# Antibody Fv design review: Bro-N domain-containing protein

Target, Bro-N domain-containing protein: MEGQITKAFESTSIRTAWNEEEEEWYFSVVDVVGVLTESIDYQTARNYWKVLKARLKSEGFEPVTNCNQLKMKSADGKMRLTDVANTEQLLRIIQSVPSKKAEPFKMWLAQVGRERIENIAGNQKETSEKN

Starting Fv, numbered sequentially along each chain: VH: EVQLVQSGAEVKKPGSSVKVSCKASGGTFKLYVYSWVRQAPGQGLEWMGAIIPMLGKANYAQKFQGRVTITADESTSTAYMELSSLRSEDTAVYYCARAQIFQTGLDYWGQGTLVTVSS VL: NFMLTQPHSVSESPGKTVTISCTRSSGSIDSRFVQWYQQRPGSAPTTVIYEDSNRPSGVPDRFSGSIDSSSNSASLTISGLKTEDEADYYCQSGDFVRLYIVFGGGTKLTVL

The two are predicted to dock like this:
């Protein structure tokens, strides 16, 4: 899985990756939780995902919380194993977080989830050429 | 089936401390948020602080900072609130209440514990 | 933090409609959910509205909650008032991320 790309929801970056085999986007769950909770930093979002994941497991939503893991670049530049979820898993997770950001985020997710790899590759080229 | 059962009423002297317990049942204790709310006679509800047991994270209302300590014991599924340097103005019913993660709504309340500070 | 201001008391006749306001002092009322609690003498509070407008199971549909962004307030509306509705009512909001809760001062509802 290549081409980790960050996408913005409002002013918040969300890490994504294209899964070629399944032909769908995967999103960093901690980044999404951070958006929904309006967390002030990454560690706060990680802590809340930890508790939410445990809650969902205890309620029998294990198939939703059994996320794939991908190595993704963290803010400090290091690659770390990160829980990732596709659109379907994210929609279930979003339903479990009562947030006034939920509806705008679902609309954003639907738009981003339909984007093709060709469009994303073009945007990365543009950014690289500027440097 | 969710229940929050609090310890019994207490009578305390000024300058002492009180520790009220709140035993939770009907869920996985550490996965919720436990708040303490008090109500003096004839007065409104006053939030004192909360804890998330799984994270060991507690926060307190500014008015009580330095006098209140909120803790949790996962092995007994019990939250505690300790209020020190008691004054007559601390005479109140003390409630524990539960919220789900990411919620501020208190979905279950304990029966309340009357603490009387006199003399 | 912010404050939530409620009227001290309201009264209305059986069968009529009453609305209890809850005004937020700073920041937007829309930024966080609002809950409403009913408290009868000698009892713990019970939820009548959560997440702005939702009723828990067992709460009659004559109880409703709403948000007015222009006045930065929430409202609890009780239609078809019954004598059993006589109680204290509290609005509540907060910020889960910073782990704090704010209550309004409470409103005594008298049903005459």
């Amino acid at each position: 899985m290549e081409g980790q790309i960050t996408k913005a929801f409002e002013s918040t970056s969300i890490r994504t990756a294209w899964n070629e085999e399944e032909e769908e986007w995967y999103f960093s769950v901690v980044d999404v939780v951070g958006v929904l909770t309006e967390s002030i930093d990454y560690q706060t979002a990680r802590n809340y995902w930890k508790v939410l994941k445990a809650r969902l497991k205890s309620e029998g939503f294990e198939p939703v919380t059994n996320c794939n893991q991908l190595k993704m670049k963290s803010a400090d530049g290091k690659m770390r194993l990160t829980d990732v979820a596709n659109t379907e898993q994210l929609l279930r997770i979003i339903q479990s977080v009562p947030s006034k950001k939920a509806e705008p985020f679902k609309m954003w997710l639907a738009q981003v989830g339909r984007e093709r790899i060709e469009n994303i590759a073009g945007n990365q080229k543009e950014t690289s050429e500027k440097n | 089936e969710v229940q929050l059962v609090q310890s019994g009423a207490e009578v305390k002297k000024p300058g002492s401390s009180v520790k009220v317990s709140c035993k939770a049942s009907g869920g996985t204790f550490k996965l919720y948020v436990y708040s303490w709310v008090r109500q003096a006679p004839g007065q409104g509800l006053e939030w004192m602080g909360a804890i998330i047991p799984m994270l060991g994270k507690a926060n307190y209302a500014q008015k009580f900072q330095g006098r209140v300590t909120i803790t949790a014991d996962e092995s007994t599924s019990t939250a505690y609130m300790e209020l020190s340097s008691l004054r007559s103005e601390d005479t109140a019913v003390y409630y524990c209440a539960r919220a789900q993660i990411f919620q501020t709504g208190l979905d279950y309340w304990g029966q309340g514990t009357l603490v009387t500070v006199s003399s | 933090n912010f404050m939530l201001t409620q009227p001290h008391s309201v009264s209305e006749s059986p069968g009529k409609t009453v609305t209890i306001s809850c005004t937020r002092s700073s920041g937007s009322i829309d930024s966080r959910f609002v809950q409403w609690y009913q408290q009868r003498p000698g009892s713990a509070p019970t939820t009548v509205i959560y997440e702005d407008s939702n009723r828990p199971s067992g709460v009659p549909d004559r109880f409703s909650g709403s948000i007015d962004s222009s006045s930065n307030s929430a409202s609890l509306t009780i239609s078809g008032l019954k004598t059993e509705d006589e109680a204290d009512y509290y609005c509540q909001s907060g910020d889960f991320v910073r782990l704090y809760i704010v209550f309004g001062g409470g409103t005594k509802l008298t049903v005459l």

All structures and binding outcomes here were computed, not measured.

## Mutant 1

Heavy-chain L55S replaced a leucine resting on target N47 and V51, and light-chain D52Y replaced the salt-bridge partner of target K100. Our model estimated that the pair greatly diminished binding relative to the starting design, which remained the incumbent. No reliable pose emerged, plausibly because a hydrophobic contact and a charge pair were removed together.

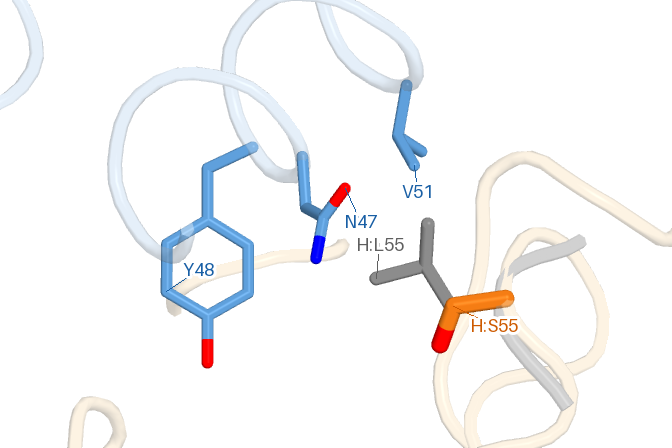
Heavy-chain L55S overlaid on the earlier pose, with the old side chain gray, the new one orange, and target N47, Y48 and V51 blue. The close-ups each come from a single predicted structure, whose polar contacts are dashed; some don't hold up in repeat predictions, and the text doesn't count them.

## Mutant 2

Heavy-chain L55Y, beside target N47 and V51, was combined with light-chain I29W, D30Y and V97H. Light-chain I29 had grazed target K100, and D30 had made a backbone hydrogen bond to it. Light-chain V97 had touched target T37 and S39, with a backbone hydrogen bond to Y48.

Against the incumbent, predicted binding was judged far worse. The complex could not be placed with confidence; four bulky rings may have crowded the interface.

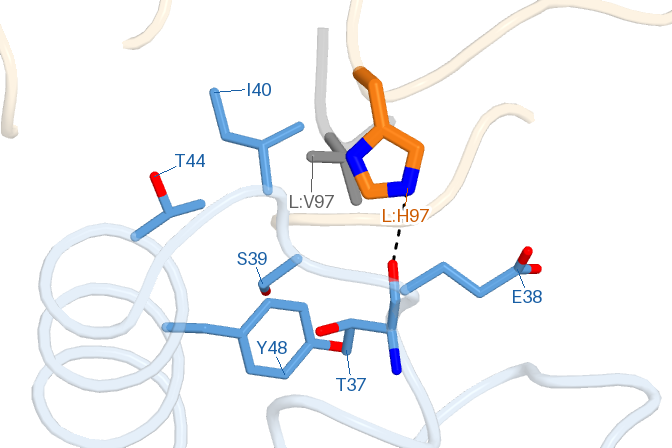
Light-chain V97H near target T37, S39 and Y48.

## Mutant 3

Heavy-chain M54L altered a contact with target K50, V51 and A54. Light-chain R32S removed an arginine that had a salt bridge to target E38 and a backbone hydrogen bond to K100. According to the structural model, the pair decreased binding. The pose was uncertain, and the missing positive charge was a possible cause, though neither mutation was tested alone.

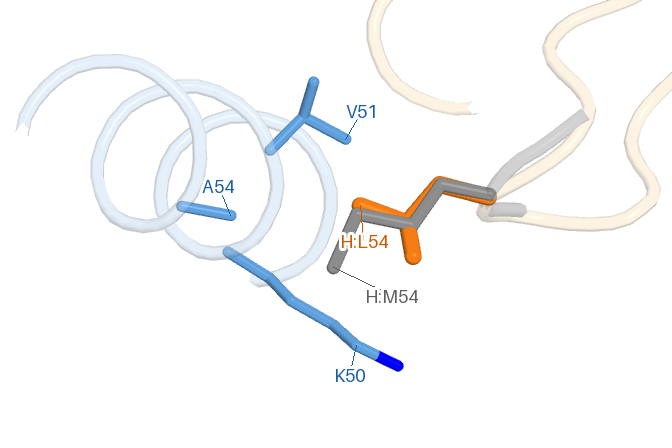
Heavy-chain M54L beside target K50, V51 and A54.

## Mutant 4

Light-chain D30G, F33Y and R98Q came together. D30 had formed a backbone hydrogen bond to target K100, F33 had lain against target P98, S99 and K100, and R98 had brushed target I40. Predicted target engagement improved, and this mutant became the incumbent.

Light-chain G30 kept the backbone bond, which evidently needed no aspartate side chain. Y33 covered target P98 and K100, while Q98 made no lasting contact. These small differences did not explain the gain.

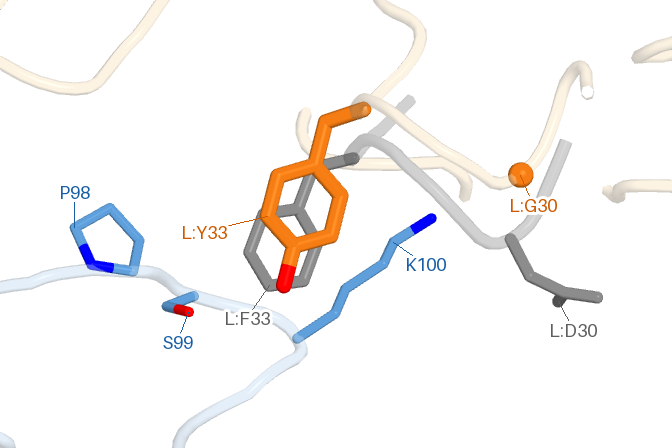
Light-chain F33Y and D30G with target P98, S99 and K100.

## Mutant 5

The heavy chain received I52V, M54Y and L55Y. I52 had lacked a stable target contact, whereas M54 had met target K50, V51 and A54, and L55 had met N47 and V51. Our model estimated that these mutations sharply diminished binding. It found no dependable pose, perhaps because adjacent tyrosines were too large to lie against this helix.

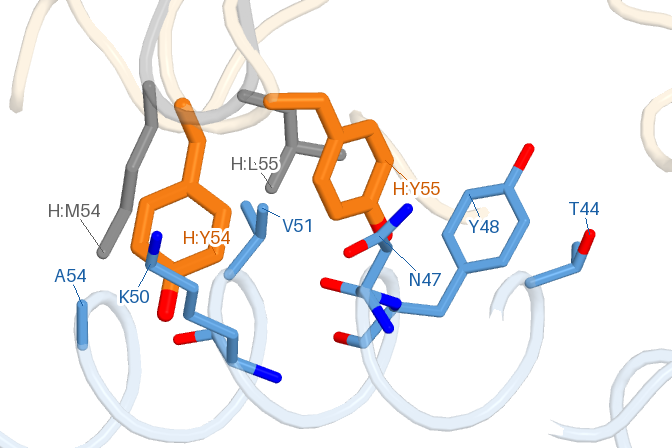
Heavy-chain M54Y and L55Y overlaid on the earlier pose near target N47, K50, V51 and A54.

## Mutant 6

Heavy-chain I101L reshaped a side chain touching target Y48 and V51, and light-chain V97A shortened one touching target T37 and S39. Compared with the incumbent, predicted binding was judged better, and both mutations were carried forward.

Heavy-chain L101 now reached target V51, L52 and R55. Light-chain A97 made a backbone hydrogen bond to target Y48, and light-chain Q98 met target I40, although heavy-chain Q100 lost its hydrogen bond to target R55. Altered branching and reduced bulk may together have let the loops settle more closely.

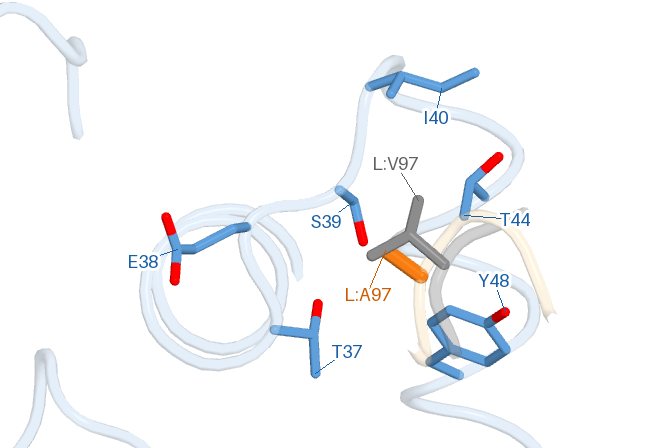
Light-chain V97A near target T37, S39, I40 and Y48.

## Mutant 7

Heavy-chain L55Y and L101D were joined by light-chain E51V and D52W. The leucines had together covered target N47, Y48, V51, L52 and R55; light-chain E51 had grazed target P98, and D52 had paired with target K100. According to the structural model, binding decreased greatly. No convincing pose remained, and likely liabilities included a carboxylate on a hydrophobic patch and the loss of the salt bridge.

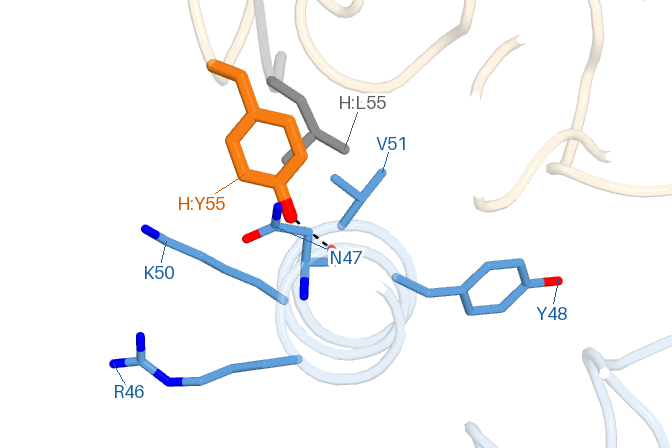
Heavy-chain L55Y beside target N47, Y48, K50 and V51.

## Mutant 8

Heavy-chain L101R replaced the leucine against target V51, L52 and R55, while light-chain I29Y enlarged a residue at the edge of target K100. Predicted engagement fell far below the incumbent's. The pose was unresolved, but arginine would probably be costly to bury among hydrophobic residues and beside the positive target R55.

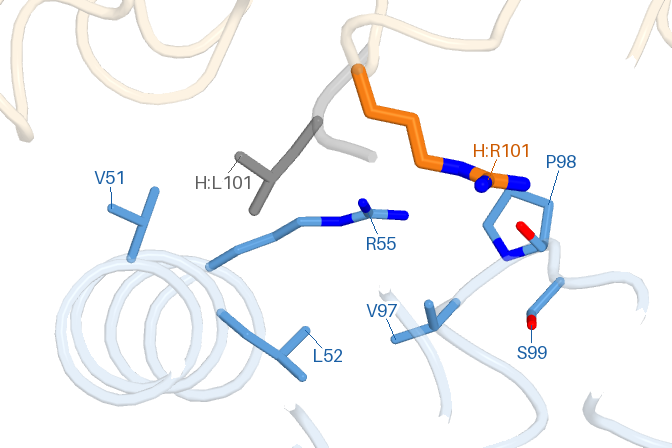
Heavy-chain L101R overlaid on the earlier pose near target V51, L52 and R55.

## Mutant 9

Heavy-chain A99L and T104Q and light-chain D95S changed residues with no persistent target contact. Our model estimated that they greatly diminished binding. No trustworthy pose emerged, and direct contacts offered no explanation, though the CDR3 loops may have changed shape.

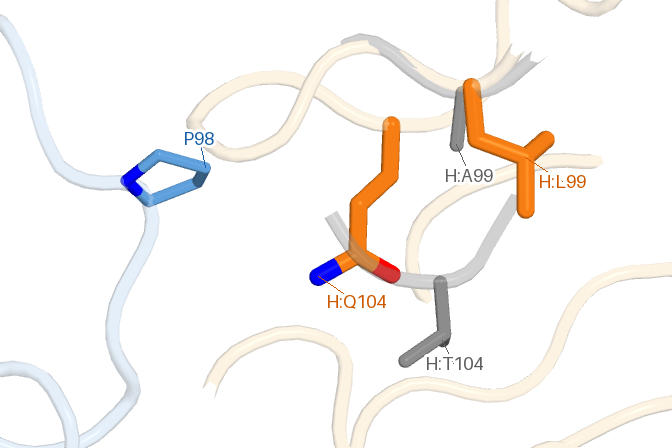
Heavy-chain T104Q and A99L overlaid on the earlier pose, with target P98.

## Mutant 10

Heavy-chain F102M replaced a ring nestled among target T37, Y48, L52 and V97. Light-chain A97W and Q98G changed, respectively, a backbone hydrogen-bond partner of target Y48 and a residue touching target I40. Against the incumbent, predicted binding was judged far worse. With no reliable pose, one reading was that aromatic bulk had been removed where it fitted and added where room was scarce.

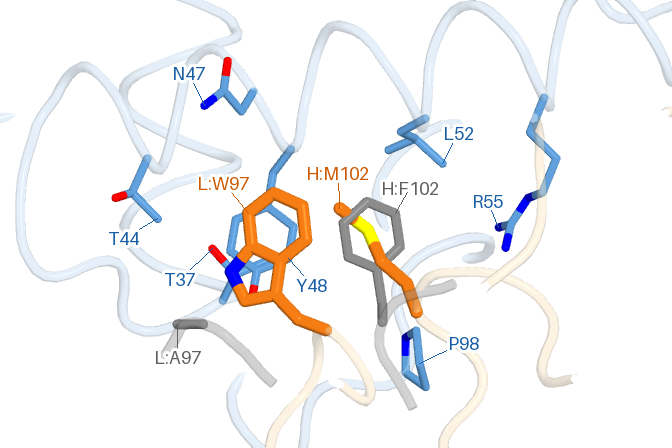
Heavy-chain F102M and light-chain A97W with target T37, Y48 and L52.

## Mutant 11

Heavy-chain L101F and F102S accompanied light-chain Y33F and Q98N. Heavy-chain L101 had contacted target V51, L52 and R55, and F102 target T37, Y48, L52 and V97. Light-chain Y33 had covered target P98 through K100, and Q98 had touched target I40. According to the structural model, the mutations decreased binding.

The mutated light-chain positions kept their contacts, but heavy-chain F101 met target Y48 and V51, and S102 reached only target P98. Heavy-chain Q103 left target P98, and light-chain F96 and A97 lost their backbone bonds to target Y48. Moving the ring one position apparently could not replace the packing around target L52.

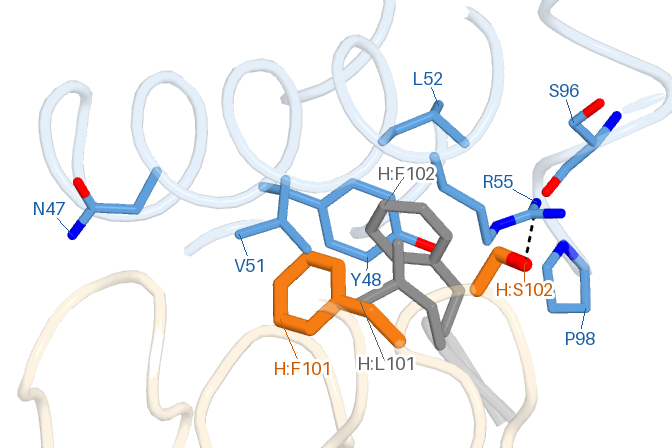
Heavy-chain F102S and L101F with target Y48, V51, L52 and P98.

## Mutant 12

Light-chain G30R and F96Y altered residues that made backbone hydrogen bonds to target K100 and Y48, respectively; F96 had also leaned on Y48. Predicted engagement was greatly reduced relative to the incumbent. The model settled on no clear pose. Replacing glycine may have strained its loop, or the added hydroxyl may have been buried without a partner.

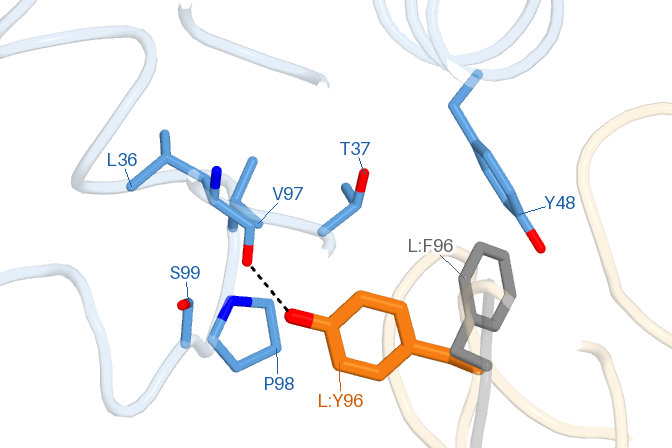
Light-chain F96Y near target T37, Y48 and P98.

## Mutant 13

Heavy-chain L55V shortened a residue touching target N47, Y48 and V51, and light-chain F96I replaced the ring against target Y48. Our model estimated that binding was essentially unchanged, so the incumbent stayed.

Heavy-chain V55 touched only target N47, while light-chain I96 met target T37 and kept the backbone bond to Y48. Heavy-chain L31 and L101 picked up target V51 and Y48, respectively, possibly compensating for the smaller side chains.

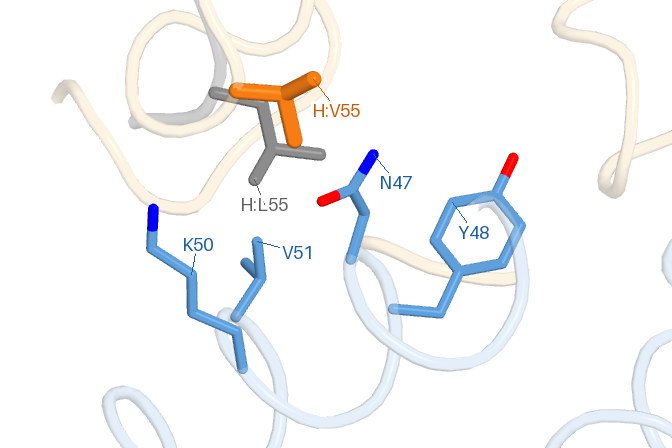
Heavy-chain L55V beside target N47, Y48 and V51.

## Mutant 14

Heavy-chain L31I changed a contact with target A54 and R55, and light-chain D52P removed the carboxylate paired with target K100. Compared with the incumbent, predicted binding was judged far worse. No credible pose was found. As with the earlier light-chain D52 replacements, the lost salt bridge was a likely contributor, and proline may also have distorted the loop.

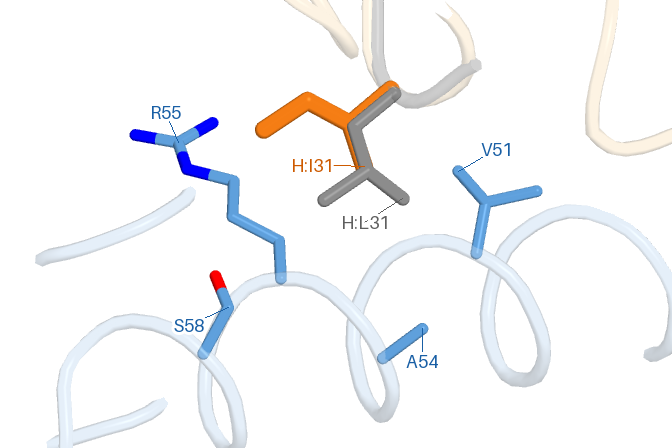
Heavy-chain L31I overlaid on the earlier pose near target A54 and R55.

## Mutant 15

Heavy-chain K30R and L101I were combined with light-chain A97L. K30 had made no consistent target contact, L101 had touched target V51, L52 and R55, and A97 had a backbone bond to target Y48. According to the structural model, binding decreased sharply, and the pose was uncertain. Since earlier designs had accommodated heavy-chain I101, crowding by light-chain L97 was a reasonable but unproven explanation.

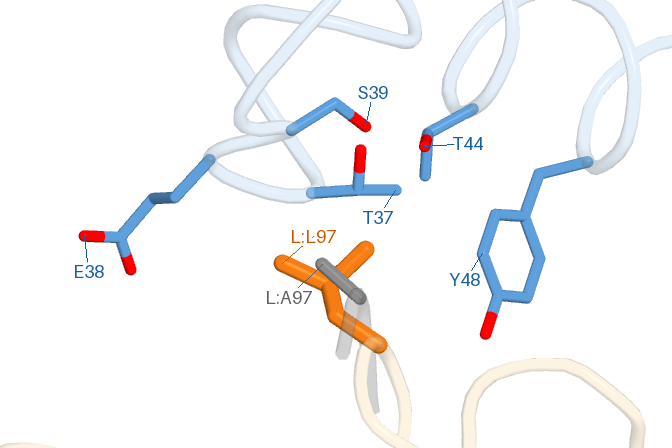
Light-chain A97L near target T37, S39 and Y48.

## Mutant 16

Heavy-chain M54L, Q100D and T104Q came with light-chain L99Q. M54 had rested on target K50, V51 and A54, Q100 and T104 had lacked stable contacts, and L99 had skimmed target Y48. Predicted engagement improved, making this mutant the incumbent.

Heavy-chain D100 formed a salt bridge with target R55, Q104 met target P98, and L54 retained target K50 and V51; light-chain Q99 made no lasting contact. Heavy-chain Y32, L55 and L101 gained target R55, K50 and Y48, respectively, while F102 left target T37, Y48 and V97. The new charge pair may have helped, although no mutation was isolated. M54L and T104Q had both appeared in poorer mutants, suggesting that those losses depended on accompanying mutations or context.

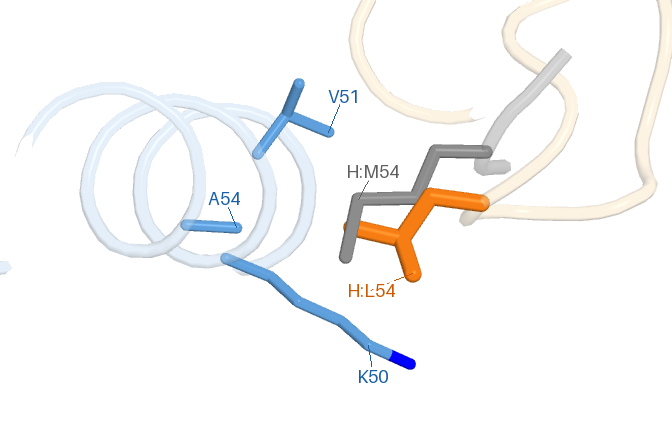
Heavy-chain M54L with target K50, V51 and A54.

## The resulting design

Mutant 16 was the best overall, with predicted binding far better than the start and a moderately confident interface. It carried heavy-chain M54L, Q100D, I101L and T104Q, and light-chain D30G, F33Y, V97A, R98Q and L99Q.

Final Fv: VH: EVQLVQSGAEVKKPGSSVKVSCKASGGTFKLYVYSWVRQAPGQGLEWMGAIIPLLGKANYAQKFQGRVTITADESTSTAYMELSSLRSEDTAVYYCARADLFQQGLDYWGQGTLVTVSS VL: NFMLTQPHSVSESPGKTVTISCTRSSGSIGSRYVQWYQQRPGSAPTTVIYEDSNRPSGVPDRFSGSIDSSSNSASLTISGLKTEDEADYYCQSGDFAQQYIVFGGGTKLTVL

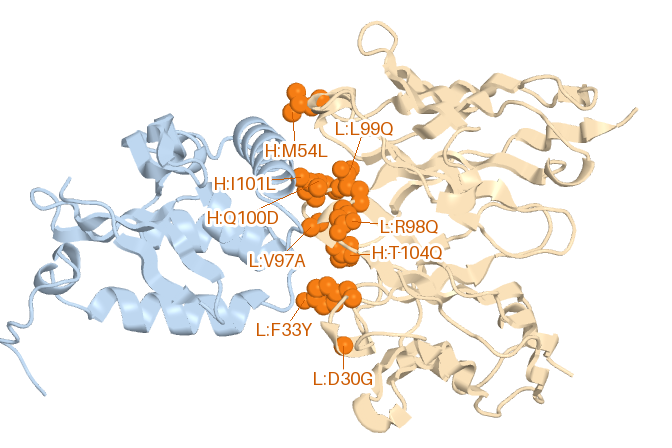
The whole final complex, with the target pale blue, the binder pale orange and side chains that differ from the start as orange spheres.

## What the predictions favored

Along the target's helical face from N47 to E59, the predictions favored hydrophobic heavy-chain residues: leucines at 31, 54, 55 and 101, and F102, which finished against target L52, R55, L56, E59 and S96. Acidic side chains suited two target charges, with heavy-chain D100 pairing with R55 and light-chain D52 with K100.

The target's P98 to K100 loop was covered by an aromatic at light-chain 33 and by heavy-chain Q104, with backbone bonds from light-chain G30 and R32. Near target T37, the models favored a hydrophobic residue at light-chain 96 and a small one at 97.

Mutants with weaker predicted binding carried serine or tyrosine at heavy-chain 55, a charge at heavy-chain 101, no ring at heavy-chain 102, a replacement for light-chain D52, or something larger than valine at light-chain 97. The predictions argued for avoiding these, although each was seen only alongside other mutations.